# Antibody Fv variants against Ignavibacterium nitrogen regulatory protein PII

This site on the Ignavibacterium nitrogen regulatory protein PII mixes acidic and basic side chains with an exposed stretch of loop backbone. Water solvates such a surface well, so a binder has to compensate for each polar group it covers.

Target sequence: MKKLEIIIESVERKKVCRILDEVGVKGYSIIDDIQGRGKTGPKYAQDLSNILKSSLIIVVDEDETIQKAIDKLKEVFKYYSGKMFLSDVKVIE

Starting Fv: VH: EVQLVQSGAEVKKPGESLKISCKGSGYTGDLGAIGWVRQMPGKGLEWMGIIFPITLRTRYSPSFQGQVTISADKSITTAYLQWSSLKASDTAMYYCARVDYELDPWVLALWGQGTLVTVSS VL: DIVMTQTPLSSPVTLGQPASISCRSSQSLVDIFGDNQLSWLQQRPGQPPRLLIYEASNRFSGVPDRFSGSGAGTDFTLKISRVEAEDVGVYYCMQGKQVRITFGGGTKVEIK

Folding the sequences together gives this model.
């Protein structure tokens, strides 16, 4: 099992979710309104616009499915700021 | 321009196998996710399940899990619905429909013309 | 599963008069983006279903403006402002909030 974590601008989260739905992932979770500090320091202008806010999307699925999701999502990240993080996980039930 | 074209009507006997098809016609590139809907004579619409062609994953409605097989062949933009052993109660109209992810909801904007399956002794 | 309940079961209507169809869901159809995931389908006699309304109130391309959808949450309405002969058929609501799509039982619109 793999975990894919996606940090992207909140206004773009629908596009990511549509791709995940098209892939047929088992499910995903969204955490809106995350804060962070990048190389250029804290973001101050985002107080006025959702365009400056970020969201975290978490997907846990089979390795092959996650790879297909990553391949599709790379096209989005050509045009939009965002990061993807991949890790091995064990689902505990 | 984009259409779903289903295979022709079928007349079968109980116990026979059957595979019906739903082919994307026109041009969009990918088939997209395809759902199957049953309509028994004089009855409403019933969701059977869906296939996601990117992963070939299927999700069945509980009533249809183990009763039918949904599959796809991406190389010919075709989805299939298959029975290993038909019953008289399988007599119905079967529609395929494409999920349109470009509209914000899960929306069935494109429907095939239907395939009538008649199962009688 | 999200249960969809339609009323009335049958709606006989005089030509040129309005028709109104109700749909209730067993749980809210508001998705994580705040959109109501409710569609209306029309099935004319002998034809496949076709999409009329998506997201509760948006007319699909090519649908006449005499069709309108309204509502939110769990309660939705389809209205036909002036019923025409071509509007005869069965109308279904459909929820798209979950991958396991469910339909209402249908409402037959017929000319009396």
């Amino acid at each position: 099992m793999k975990k894919l974590e996606i940090i992207i601008e909140s206004v773009e989260r629908k596009k990511v979710c549509r791709i995940l739905d098209e892939v047929g992932v088992k499910g995903y979770s969204i955490i809106d309104d995350i804060q962070g500090r990048g190389k250029t320091g804290p973001k101050y202008a985002q107080d006025l616009s959702n365009i400056l806010k970020s969201s975290l999307i978490i997907v846990v699925d089979e390795d092959e499915t996650i790879q297909k999701a990553i391949d599709k999502l790379k096209e989005v990240f050509k045009y939009y700021s965002g990061k993807m993080f991949l890790s091995d996980v064990k689902v505990i039930e | 321009e984009v259409q779903l074209v289903q295979s022709g009507a079928e007349v079968k006997k109980p116990g026979e196998s059957l595979k019906i098809s739903c082919k994307g016609s026109g041009y969009t590139g990918d088939l997209g996710a395809i759902g199957w809907v049953r309509q028994m004579p004089g009855k409403g619409l019933e969701w059977m399940g869906i296939i996601f062609p990117i992963t070939l994953r299927t999700r069945y409605s509980p009533s249809f899990q183990g009763q039918v097989t949904i599959s796809a062949d991406k190389s010919i933009t075709t989805a299939y619905l298959q029975w290993s052993s038909l019953k008289a109660s399988d007599t119905a109209m079967y529609y395929c429909a494409r999920v349109d992810y470009e509209l914000d909801p899960w929306v069935l904007a494109l429907w095939g013309q239907g395939t009538l399956v008649t199962v009688s002794s | 599963d999200i249960v969809m309940t339609q009323t009335p079961l049958s709606s006989p209507v005089t030509l040129g008069q309005p028709a109104s169809i109700s749909c209730r869901s067993s749980q809210s159809l508001v998705d994580i983006f705040g959109d109501n995931q409710l569609s209306w389908l029309q099935q004319r006699p002998g034809q496949p279903p076709r999409l009329l309304i998506y997201e509760a109130s948006n007319r699909f391309s090519g649908v006449p403006d005499r069709f309108s959808g309204s509502g939110a949450g769990t309660d939705f309405t389809l209205k036909i402002s002036r019923v025409e002969a071509e509007d005869v058929g069965v109308y279904y609501c459909m929820q798209g909030k979950q991958v396991r799509i469910t339909f209402g039982g249908g409402t037959k619109v017929e000319i009396k």

All structures and binding outcomes here come from computational prediction, and none is measured. Binder residues carry HC or LC for heavy or light chain, and unprefixed residues belong to the target. Numbering runs sequentially along each chain. Each round is compared with the reference, the best design so far.

## Round 1: LC F33M

LC F33, in CDR-L1, lies against R13, K14, C17 and I30. In the prediction, LC F33M seems to diminish affinity, and it is dropped.

Methionine keeps R13 and K14 but loses C17 and I30, suggesting that this patch needs the breadth of a ring. Elsewhere, HC D104 loses its salt bridges, LC E55 pairs with K14, and HC P105 meets D21.

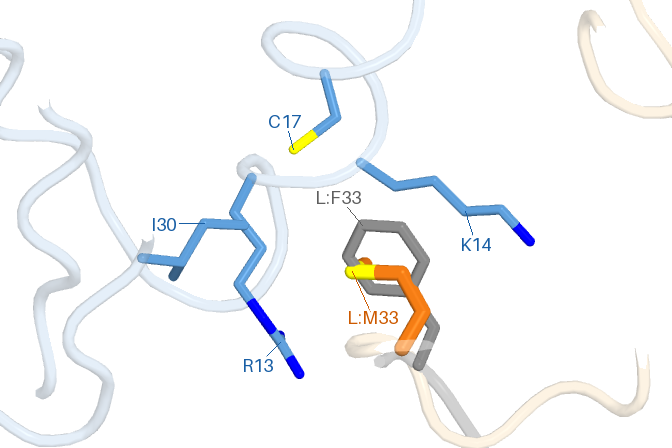
LC F33M beside R13, K14, C17 and I30, with the old side chain gray, the new one orange and target residues blue. Only one of the repeated predictions is pictured each time, with dashes for its possible hydrogen bonds; the text follows the consensus of the predictions, so the two can differ.

## Round 2: HC T55F

HC T55, in CDR-H2, rests on V23 and hydrogen-bonds to its backbone. Benchmarked against the reference, HC T55F ranks far lower for predicted binding.

The variant cannot be placed reliably. Phenylalanine has no hydroxyl for that bond and is probably too bulky for the space.

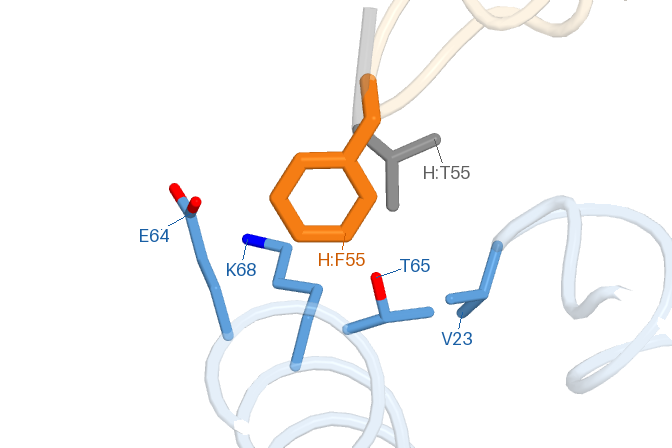
HC T55F with V23, E64, T65 and K68.

## Round 3: HC R57T

HC R57, in CDR-H2, forms a salt bridge with D61 and hydrogen-bonds to T65 and the G24 backbone. It also lies along T65 and the like-charged K26. If the binder takes on HC R57T, its engagement is expected to be severely impaired.

No dependable geometry emerges, but threonine is neutral and presumably too short to span these partners.

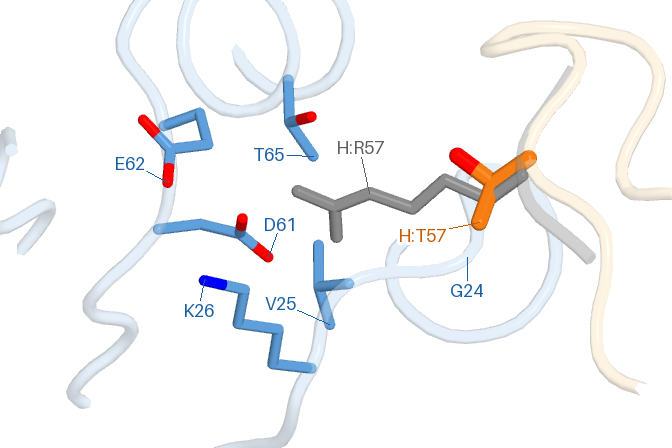
HC R57T with G24, K26, D61 and T65.

## Round 4: HC R57S/R59N

HC R57 links G24, D61 and T65, while its CDR-H2 neighbor HC R59 hydrogen-bonds to the backbone of G24 and V25. With HC R57S/R59N, the modelled complex seems much more loosely bound.

Its contacts are uncertain. Given round 3, losing HC R57 could be enough, although this pair does not separate the effects.

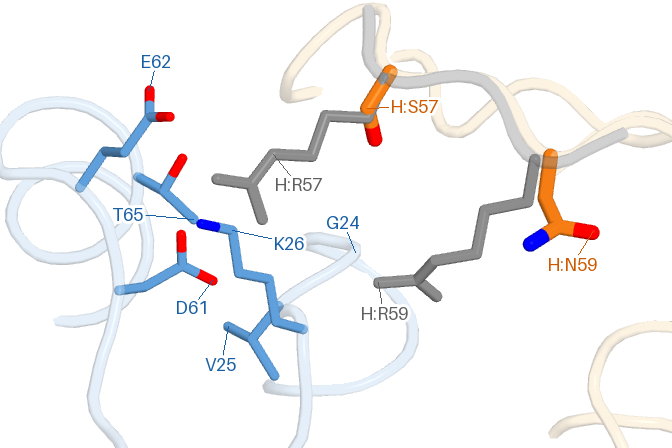
HC R57S/R59N with G24, V25, K26, D61 and T65.

## Round 5: HC R57W

HC R57W puts a large aromatic group where arginine reaches G24, D61 and T65. Against the reference, its predicted binding is judged far worse.

Its placement is unresolved. Size alone apparently cannot replace arginine's charge, flexibility and hydrogen-bond donors. The starting Fv remains the reference.

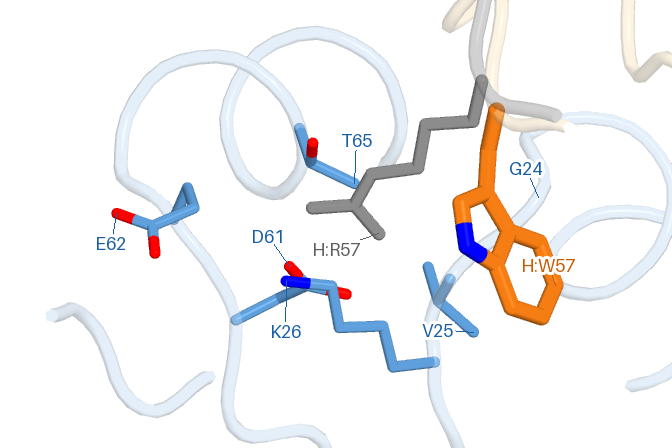
HC R57W with G24, K26, D61 and T65.

## Round 6: HC D104G

HC D104, in CDR-H3, forms salt bridges with K14 and R18. HC D104G seems to enhance predicted affinity and becomes the reference.

Glycine only grazes R18, while HC F52 gains contact with V23 and HC Y101 with the same R18. Exposed salt bridges often barely repay their desolvation cost, and glycine may let the loop settle more comfortably.

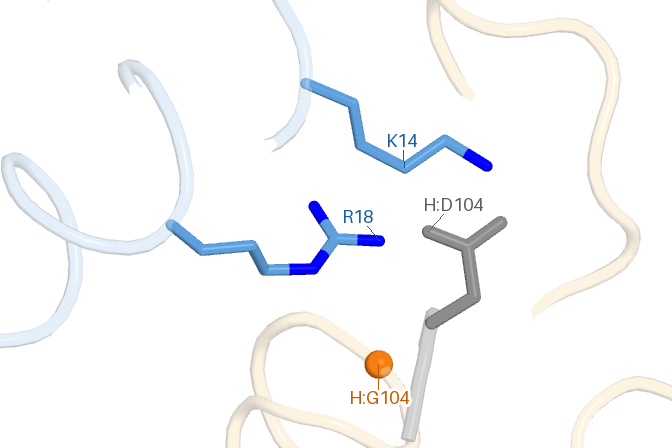
HC D104G with K14 and R18.

## Round 7: HC Y101F/W106N

In CDR-H3, HC Y101 lies across R18, D21 and E22, with a backbone hydrogen bond to R18, and HC W106 touches D21. Benchmarked against the reference, HC Y101F/W106N ranks higher for computed binding. Both mutations carry forward.

Phenylalanine keeps the packing, though the hydrogen bond is absent here, and asparagine makes no lasting target contact. The contacts neither explain the gain nor assign it to either mutation.

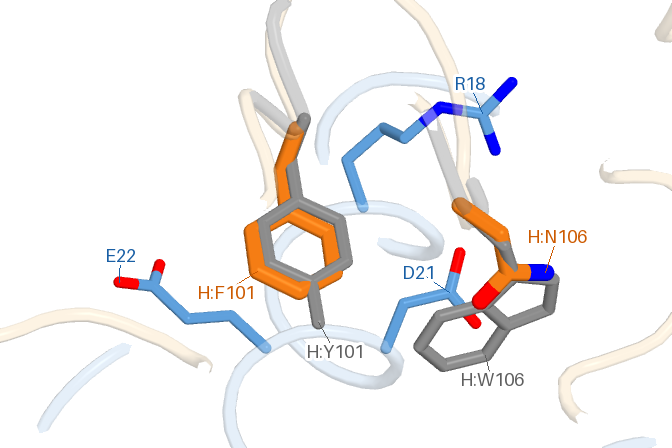
HC Y101F/W106N with R18, D21 and E22.

## Round 8: HC R59N

HC R59 now only brushes G24, V25 and K26. If the binder takes on HC R59N, its engagement is expected to be preserved. The reference keeps arginine.

Asparagine has no persistent target partner, so the position looks dispensable in this background. That also points to HC R57S as the likelier cause in round 4.

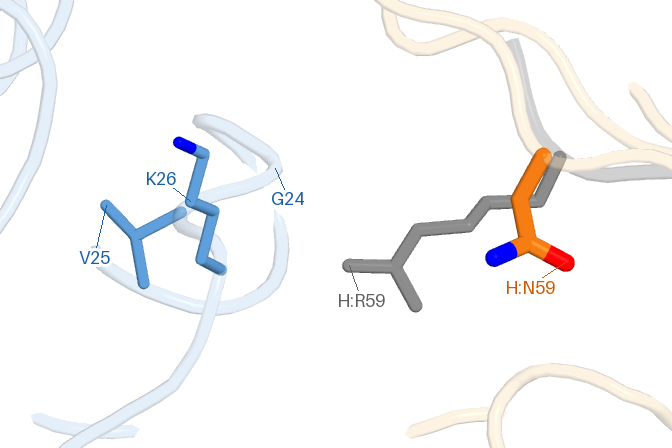
HC R59N with G24, V25 and K26.

## Round 9: HC I54Y

HC I54, in CDR-H2, sits among E22, V23, K68 and K72. With HC I54Y, the modelled complex seems about as tightly bound, and isoleucine stays.

Tyrosine gives up K68 but adds a hydrogen bond to E22, which HC P53 now touches too. These changes may cancel out.

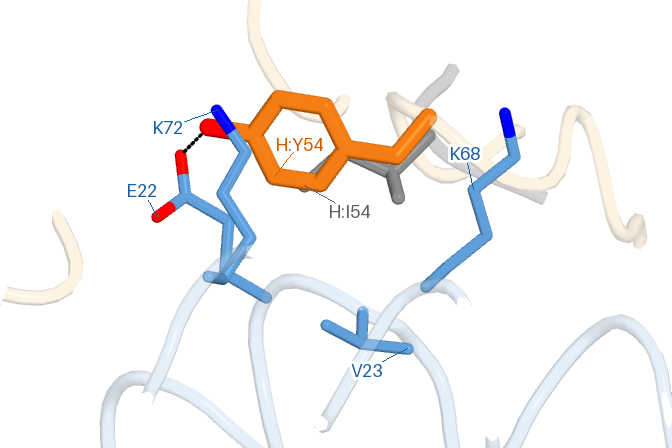
HC I54Y with E22, V23, K68 and K72.

## Round 10: HC P105E/LC D35R

HC P105, in CDR-H3, rests against R18, and LC D35, in CDR-L1, forms a salt bridge with K14. Predicted binding of HC P105E/LC D35R is judged far worse than that of the reference.

Glutamate finds no stable partner, and the new arginine puts positive charge beside K14, although HC I54 gains a backbone hydrogen bond to K68. Repulsion and lost proline packing are both plausible causes.

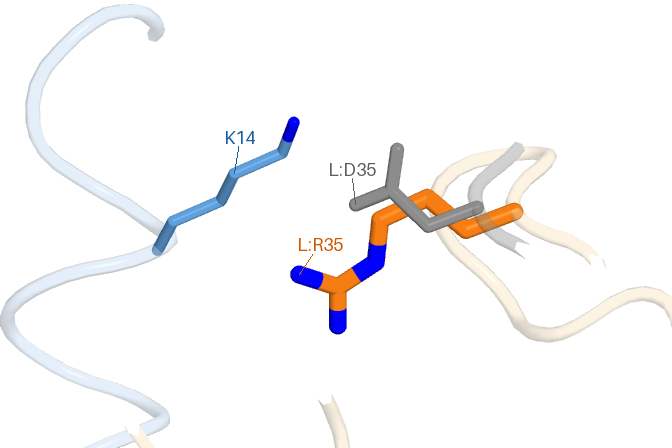
LC D35R with K14.

## Round 11: HC F52R

HC F52, in CDR-H2, covers V23 and G24. HC F52R seems to diminish computed affinity sharply.

The prediction settles on no trustworthy arrangement. A flat ring probably suits the exposed backbone at G24, whereas arginine would be costly to bury there.

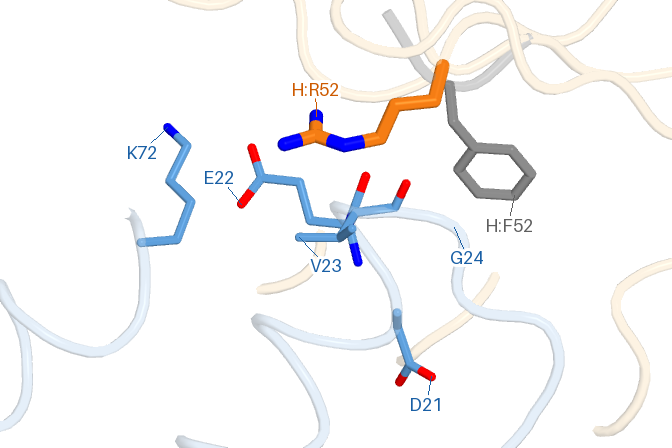
HC F52R, laid onto the earlier design's pose, with D21, E22, V23, G24 and K72.

## Round 12: HC R57H/LC D35N

HC R57 contacts G24, K26, D61 and T65, while LC D35 pairs with K14. Benchmarked against the reference, HC R57H/LC D35N ranks lower for predicted binding.

Histidine retains the hydrogen bonds to G24 and T65 and still leans on T65, but asparagine scarcely reaches K14. HC E102 pairs with R18 as HC P105 leaves it. Losing the D61 and K14 salt bridges likely matters, in unknown proportions.

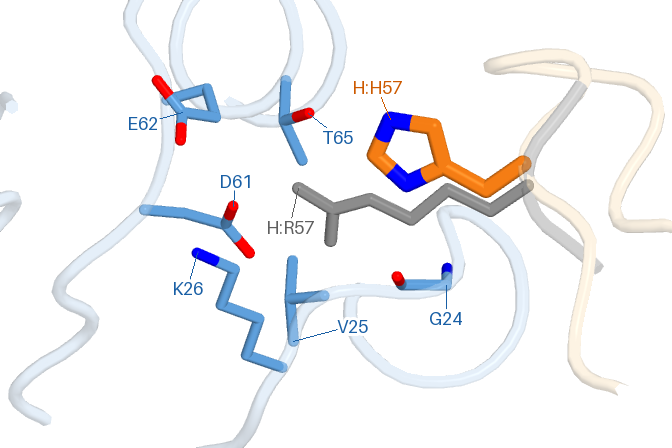
HC R57H with G24, K26, D61 and T65.

## Round 13: HC F101Y

HC F101 lies over R18, D21 and E22. If HC F101Y restores the hydroxyl, engagement is expected to be preserved. The reference keeps phenylalanine.

Tyrosine covers the same residues, so the hydroxyl appears unimportant. By inference, the gain in round 7 comes mainly from HC W106N.

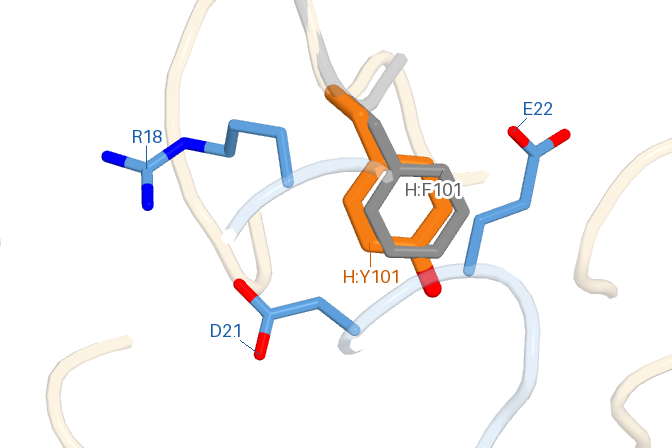
HC F101Y with R18, D21 and E22.

## Round 14: HC R57N/G104L

HC R57 ties together G24, D61 and T65, and HC G104 just skims R18. With HC R57N/G104L, the modelled complex seems much more loosely bound.

Asparagine keeps the G24 and T65 hydrogen bonds but loses the salt bridge and packing. Leucine makes no consistent contact, and R18 trades packing with HC F101 for a backbone hydrogen bond with HC E102. Lost charge, a disturbed CDR-H3 or both could be responsible.

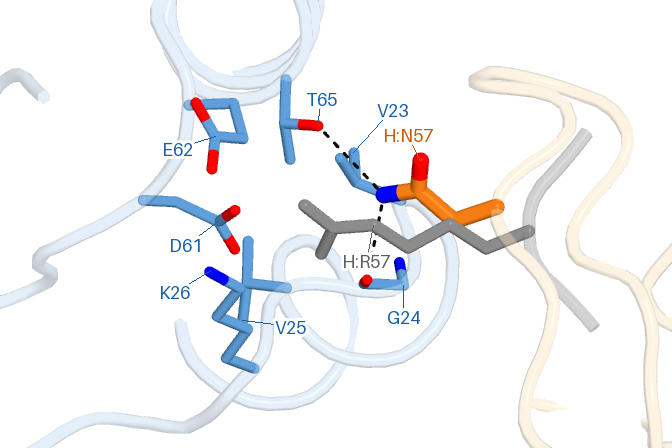
HC R57N with G24, K26, D61 and T65.

## Round 15: HC P53F

HC P53, in CDR-H2, has no sustained contact with the target. Against the reference, predicted binding of HC P53F is judged better, and the mutation is kept.

Phenylalanine makes no steady contact either, and HC D30 loses its salt bridge with K72. The contacts do not explain the gain, though replacing proline may relax the loop.

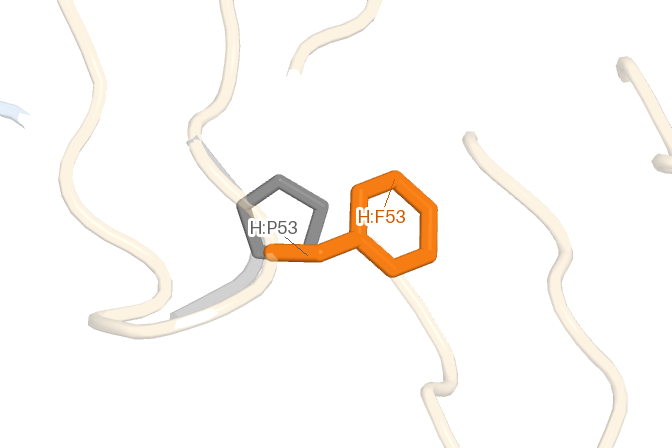
HC P53F, with no target residue close enough to be drawn.

## Final design

The best design carries HC P53F/Y101F/D104G/W106N with an unchanged LC. It ranks far above the start for predicted binding, and its interface is modelled with confidence.

Final Fv: VH: EVQLVQSGAEVKKPGESLKISCKGSGYTGDLGAIGWVRQMPGKGLEWMGIIFFITLRTRYSPSFQGQVTISADKSITTAYLQWSSLKASDTAMYYCARVDFELGPNVLALWGQGTLVTVSS VL: DIVMTQTPLSSPVTLGQPASISCRSSQSLVDIFGDNQLSWLQQRPGQPPRLLIYEASNRFSGVPDRFSGSGAGTDFTLKISRVEAEDVGVYYCMQGKQVRITFGGGTKVEIK

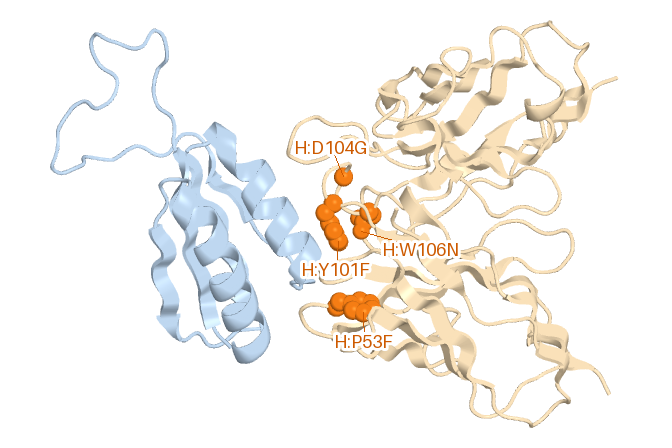
The final complex, with the target pale blue, the binder pale orange and side chains that differ from the start as orange spheres.

## What this target wants from a binder

The predictions favor a CDR-H2 fitted closely around V23 and G24. That means a flat ring at HC 52, a small hydroxyl-bearing side chain at HC 55, and arginine at HC 57 to join G24, D61 and T65. Isoleucine and tyrosine both serve at HC 54, while HC 59 tolerates asparagine.

Along the target's R13 to E22 helix, they favor aromatic rings at LC 33 and HC 101. Aspartate at LC 35 and proline at HC 105 also look useful, though they are changed only alongside other mutations. The gains come at the margins of the interface, from glycine at HC 104, phenylalanine at HC 53 and probably asparagine at HC 106.

The predictions argue against replacing HC R57, adding bulk at HC 55, putting arginine at HC 52 or methionine at LC 33, and probably against positive charge facing K14. Not every salt bridge needs preserving, since predicted binding improves even as those of HC D104 and HC D30 disappear.